# Side-chain changes in a minibinder against a PTS subunit IIA

The target is subunit IIA of the PTS lactose/cellobiose transporter from Aerococcus.

Target sequence: MDKADERLILELISNSARASDLCDEALEAAKQGVFQQSDILLHQAEEAIAEAHDCQFSLLTKQAQGEDVEVNILMVHGQDHLNRATISHKFTLELCVVYKKLFKQL

The starting binder has 72 residues: DDDDIDEIAKKMRRMMKINLKKLKEKTGDEELVEEVKSIFEKYLKLFENGGEAAYNALLILFDLFPHIKDLN

The site is a helical face of the target, where Phe91, Val98, Tyr99 and Leu102 form a largely nonpolar strip bordered by the charged Glu94 and Lys101. The binder covers it with its second and third helices. Every structure and binding outcome here comes from computation, and none has been measured. Each variant is built on and compared with the template, the best design so far.

1. With Glu7→Asp, Glu25→Lys, Asn56→Ser and His67→Tyr, the binder is predicted to bind about as tightly as before. The first three positions make no lasting contact with the target in either form. In helix 3, His67 rests against target Tyr99, whereas tyrosine reaches target Leu102 and Phe103. The exchange of partners brings no evident net gain, and the starting design remains the template.

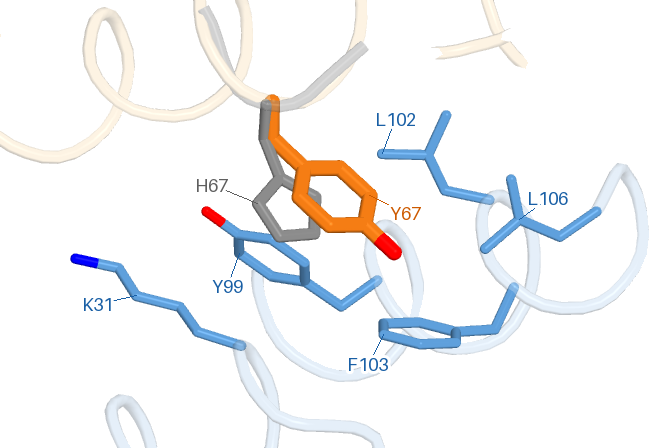
His67→Tyr is shown near target Tyr99, Leu102 and Phe103, with the old side chain gray, the new one orange and target residues blue. Here and below, any dashes link polar atoms that lie close in one sampled model; the discussion ignores those that don't recur across predictions.

2. The binder is modified through Glu35→Arg, Lys42→Glu, Ile60→Leu and Leu61→Ala, and its predicted affinity falls sharply. In the template, Glu35 and Lys42 of helix 2 form salt bridges with target Lys101 and Glu94, respectively, while Ile60 and Leu61 lie by target Phe91. The variant cannot be placed reliably on the target. Reversing both charges plausibly turns attraction into repulsion, although the helix 3 changes may contribute. The template stands.

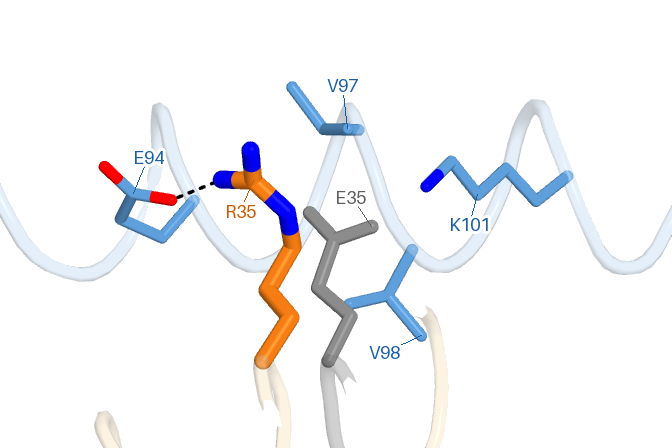
Glu35→Arg is shown with target Glu94, Val97, Val98 and Lys101.

3. Taken together, Asp29→Ser and Leu64→Phe are predicted to favor binding. The loop serine gives up the aspartate's hydrogen bond to target Gln105 and only grazes that residue. In helix 3, phenylalanine keeps leucine's contacts with target Val98 and Tyr99 and adds Leu102, suggesting that the larger ring covers the nonpolar strip more fully. Binder Glu31 also gains a salt bridge to target Lys101. Neither change is tested alone, and both enter the template.

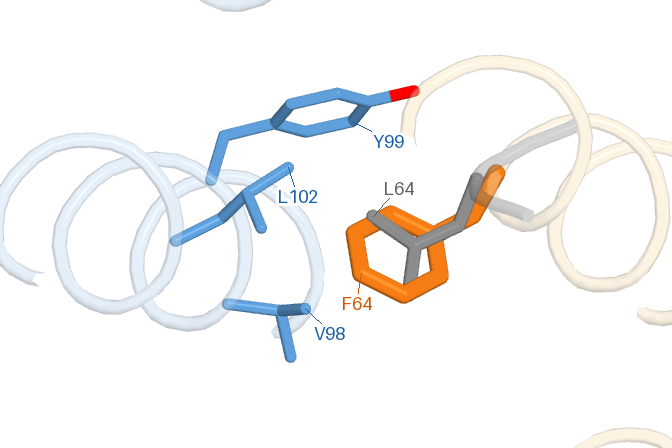
Leu64→Phe is shown with target Val98, Tyr99 and Leu102.

4. If Glu35→Ala and Phe64→Tyr go ahead, the template is expected to remain by far the better binder. No reliable complex emerges, so the explanation is an inference from the old contacts. Alanine cannot preserve the salt bridge to target Lys101, and tyrosine would bring a hydroxyl among target Val98, Tyr99 and Leu102. Burying a polar group is costly unless it finds a hydrogen-bond partner.

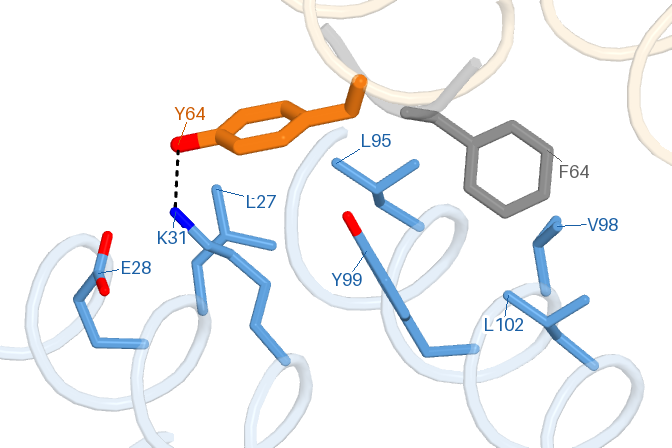
Phe64→Tyr is shown with target Leu95, Val98, Tyr99 and Leu102.

5. In this variant, Glu35→Gly and Leu61→Met render the binder much less sticky in the prediction, and both are discarded. The original residues meet target Val98 and Lys101 from position 35 and Phe91 from position 61, but the variant's placement is uncertain. Glycine removes the charged side chain and tends to destabilize helices, while the flexible methionine may fit the target's ring less well.

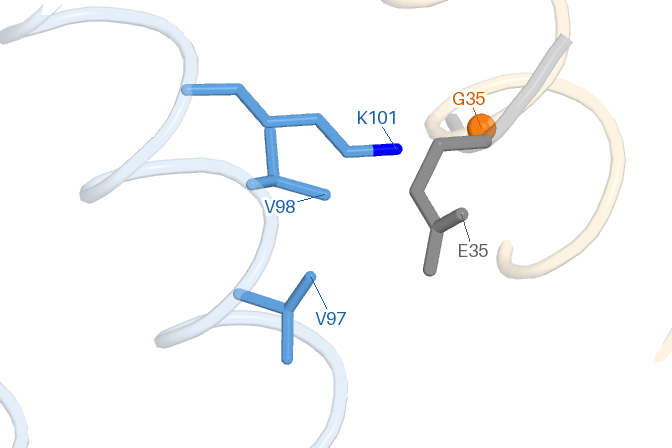
Glu35→Gly is shown with target Val97, Val98 and Lys101.

6. With Glu31→Leu and Phe64→Ile, the binder is predicted to bind less tightly. Position 31, in helix 2, loses its salt bridge to target Lys101 and finds no other partner. Isoleucine at 64 still touches target Tyr99 but no longer reaches Val98 or Leu102. Either the lost charge pair or the reduced nonpolar cover could explain the decline, and the template is retained.

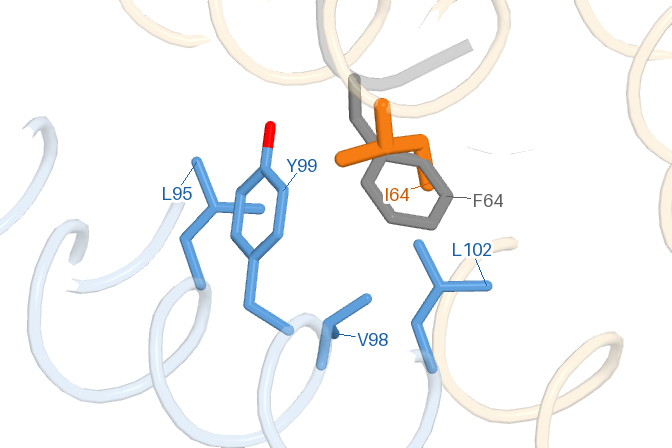
Phe64→Ile is shown with target Leu95, Val98, Tyr99 and Leu102.

7. The binder is altered through Leu61→Val and His67→Tyr, and its computed affinity drops steeply. Valine, like leucine, touches target Phe91. Tyrosine keeps the histidine's contacts with target Lys31 and Tyr99, adds Leu102 and Phe103, and hydrogen-bonds to the Lys31 backbone. Binder Ala53 parts from target Ile87, but the contacts hardly explain so large a loss. Because tyrosine is tolerated in variant 1, suspicion falls on valine, which is shorter and less suited to a helix. Neither change is kept.

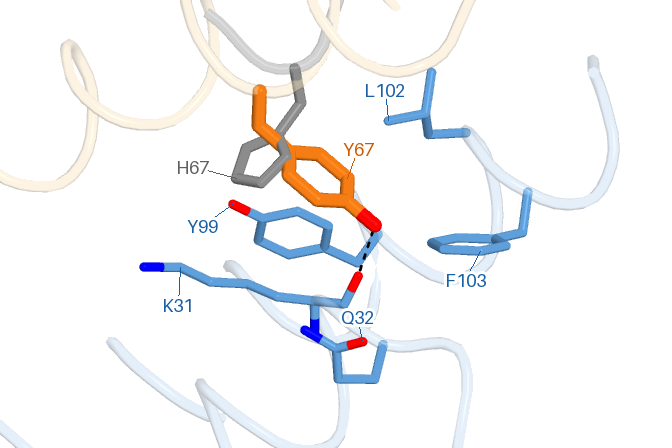
His67→Tyr is shown with target Lys31, Tyr99, Leu102 and Phe103.

8. Taken as a set, Ser29→Gln, Leu32→Asn, Phe64→Met and Ile68→Met are predicted to disfavor binding strongly. In the template, Leu32, Phe64 and Ile68 converge on target Leu102, and the first two also meet Val98. The variant yields no dependable bound structure. A polar asparagine and two flexible methionines may loosen this hydrophobic cluster, and the set is dropped.

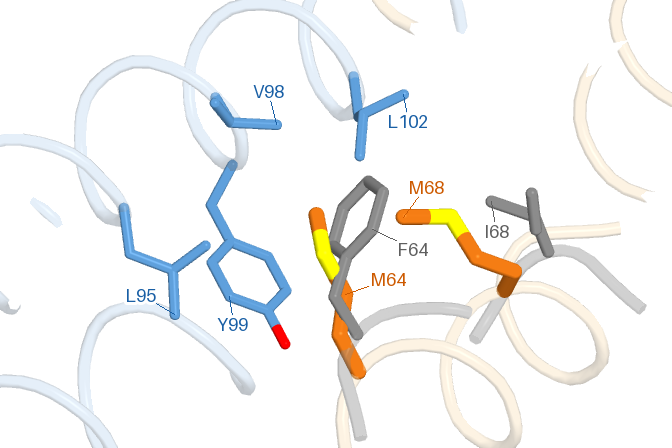
Phe64→Met and Ile68→Met are shown with target Leu95, Val98, Tyr99 and Leu102.

9. If Ser29→Ala and Tyr43→Phe are made, the template keeps a wide lead in predicted binding. Alanine settles against target Gln105, which serine only brushes. In helix 2, Tyr43 lies against target Phe91 and hydrogen-bonds to its backbone and to target Glu94. Phenylalanine touches target Phe91 and Lys90 but makes neither bond. The missing hydroxyl is a likely cause, although binder Asp63 and His67 also lose their hold on target Lys31.

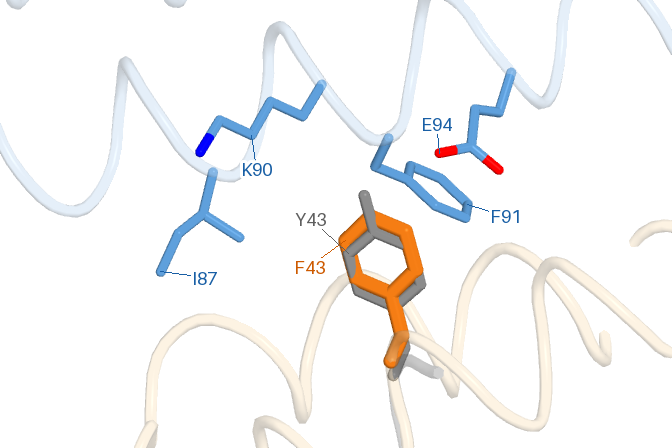
Tyr43→Phe is shown with target Ile87, Lys90, Phe91 and Glu94.

10. Here Glu35→Arg and Ile39→Leu leave the binder with a weaker predicted grip. Leucine, in helix 2, preserves isoleucine's contacts with target Phe91 and Glu94 and adds Leu95. Arginine lies along target Val97, Val98 and Lys101, but puts a positive charge beside the lysine where there was a salt bridge. That reversal probably outweighs the added contact, and the template is unchanged.

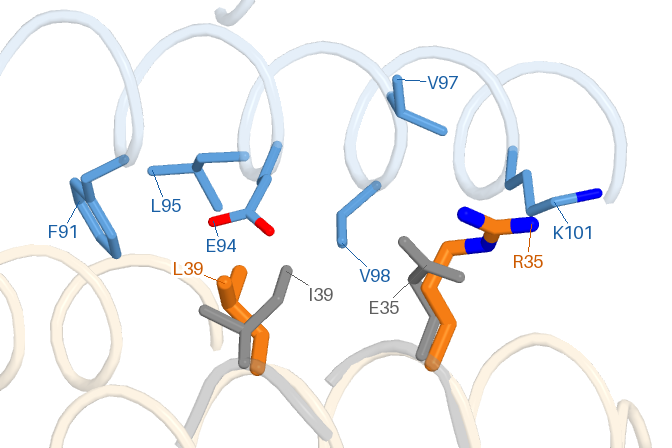
Glu35→Arg and Ile39→Leu are shown with target Phe91, Glu94, Val98 and Lys101.

11. With Ala57→Pro and His67→Trp, the binder is predicted to bind more tightly. Proline, in helix 3, touches target Phe91 as alanine does. Where histidine meets target Lys31 and Tyr99, tryptophan spans Tyr99, Leu102 and Phe103. Tyrosine also reaches these residues without an overall gain, so any advantage may lie in the broader surface of the indole ring. Proline may contribute too, and both changes join the template.

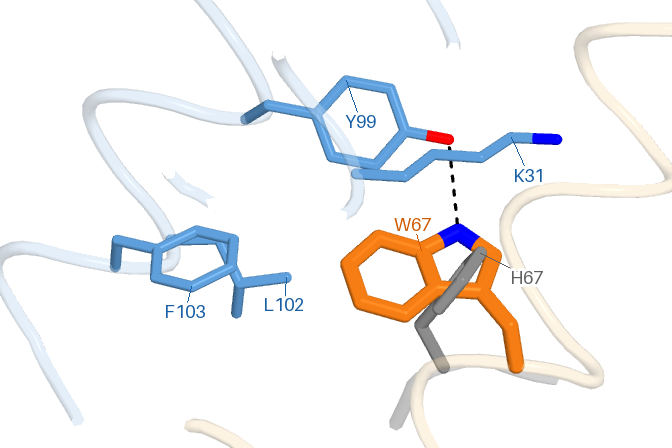
His67→Trp is shown with target Lys31, Tyr99, Leu102 and Phe103.

12. The binder is modified through Ser29→Lys, Val36→Ile, Lys42→Leu and Leu61→Glu, and its modelled affinity falls far. In the template, these positions meet target Gln105, Val98, Glu94 and Phe91, respectively. The new contacts cannot be assigned with confidence. However, leucine cannot form the salt bridge to target Glu94, and glutamate would set a charge against the nonpolar Phe91, so either could be damaging. None of the four is kept.

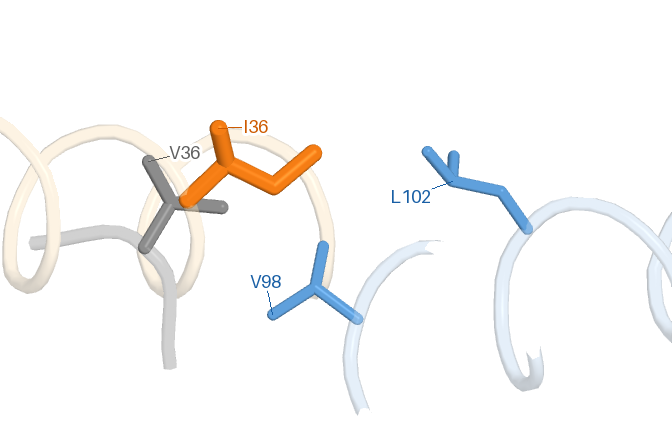
Val36→Ile is shown with target Val98 and Leu102.

13. Taken as a pair, Val33→Ala and Lys69→Asn are predicted to be roughly neutral for binding. They sit in helices 2 and 3, but neither position engages the target steadily before or after, which probably explains the tolerance. Binder Ile60 picks up a contact with target Leu27 to no clear benefit, and the template stands.

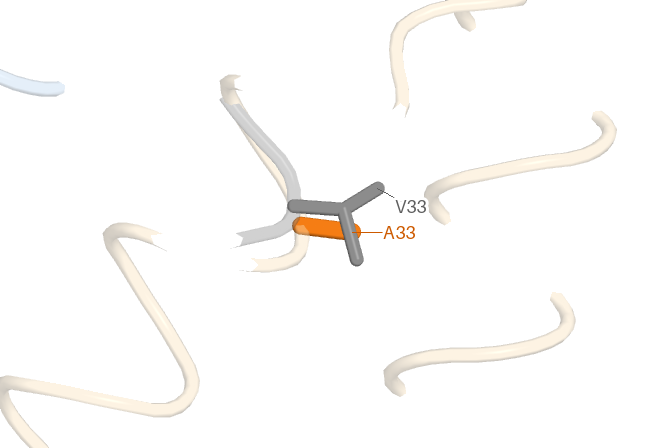
Val33→Ala is shown, with no target residue near enough to be drawn.

14. If Glu52→Asp and Leu61→Phe go ahead, the template is expected to stay much the stronger binder. Position 52, in helix 3, loses a marginal contact with target Arg84, while phenylalanine at 61 still meets target Phe91. Although new contacts appear elsewhere, binder Ile39 leaves Phe91 and binder Glu31 loses its salt bridge to target Lys101. One reading is that position 61 needs leucine's particular shape for the helices to seat well.

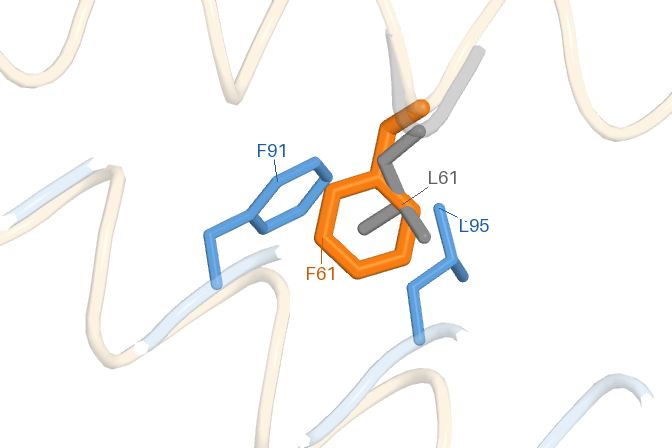
Leu61→Phe is shown with target Phe91 and Leu95.

15. In this variant, Lys42→Tyr and Ala53→Leu make the modelled binder far less sticky. In helix 3, leucine extends alanine's contact with target Arg84 to Asn83 and Ile87. Tyrosine rests against target Lys90, relieving a close approach of like charges but forfeiting the salt bridge to target Glu94. The lost bridge may dominate, or leucine may be too bulky here. Both changes are discarded.

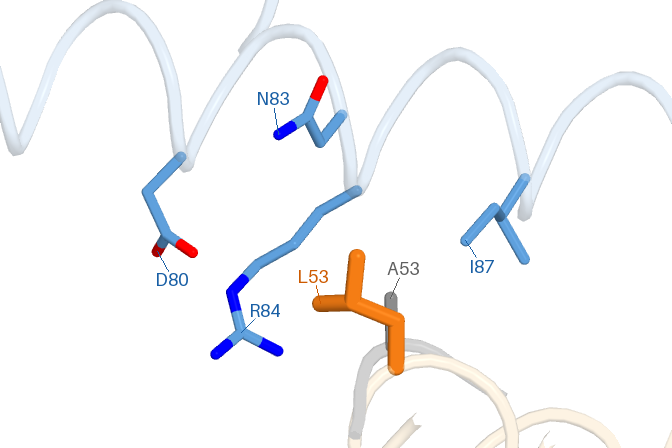
Ala53→Leu is shown with target Asp80, Asn83, Arg84 and Ile87.

16. With Met15→Lys, Ser38→Lys, Gly51→Asn and Asn56→Arg, the binder is predicted to hold the target more tightly. None of the original residues has a lasting target contact, nor does either new lysine. Asn51, in the loop before helix 3, now hydrogen-bonds to target Asn83, and Arg56, within that helix, forms a salt bridge with target Asp24. These polar pairs at the rim plausibly supply the gain, though no change is isolated. All four are carried forward.

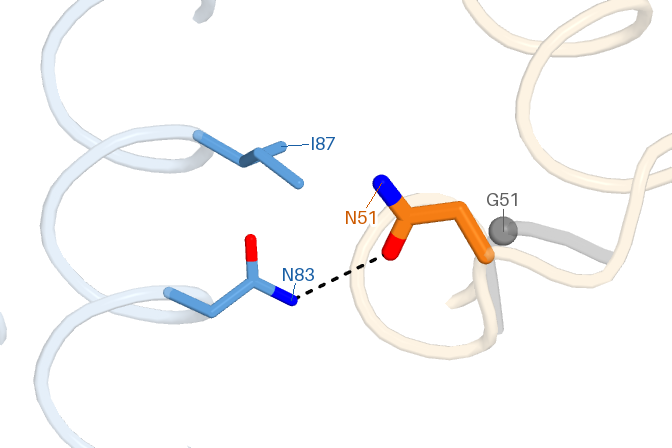
Gly51→Asn is shown with target Asn83 and Ile87.

The best design overall is variant 16, which is predicted to bind far better than the starting design. It carries Met15→Lys, Asp29→Ser, Ser38→Lys, Gly51→Asn, Asn56→Arg, Ala57→Pro, Leu64→Phe and His67→Trp.

Final sequence: DDDDIDEIAKKMRRKMKINLKKLKEKTGSEELVEEVKKIFEKYLKLFENGNEAAYRPLLILFDFFPWIKDLN

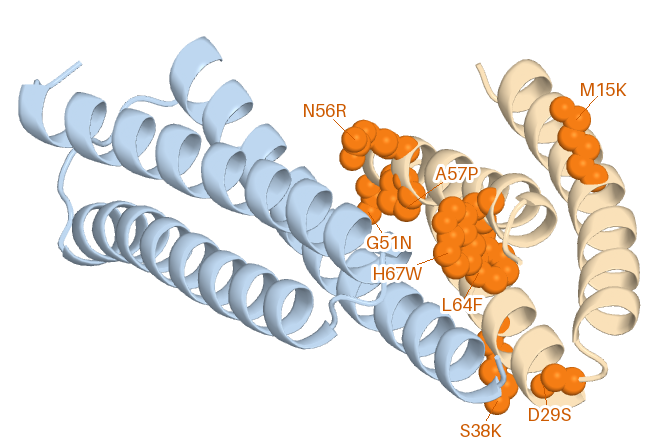
The final complex is shown with the target pale blue, the binder pale orange and the side chains that differ from the start as orange spheres.

Against this target, the predictions favor a closely fitted nonpolar center. Large aromatic side chains at binder positions 64 and 67, phenylalanine and tryptophan, cover target Val98, Tyr99, Leu102 and Phe103, supported by binder Leu32, Val36 and Ile68. Target Phe91 is surrounded by binder Ile39, Tyr43, Pro57, Ile60 and Leu61, with the tyrosine hydroxyl supplying hydrogen bonds. Around this center, the predictions favor complementary polar groups: glutamates at binder positions 31 and 35 for target Lys101, lysine at 42 for target Glu94, asparagine at 51 for target Asn83 and arginine at 56 for target Asp24.

The predictions argue against removing or reversing the charges at binder positions 31, 35 and 42, deleting the Tyr43 hydroxyl, or bringing polar groups into the nonpolar cluster. Every variant that replaces binder Leu61 or Phe64 also fares worse, although always in company with other changes.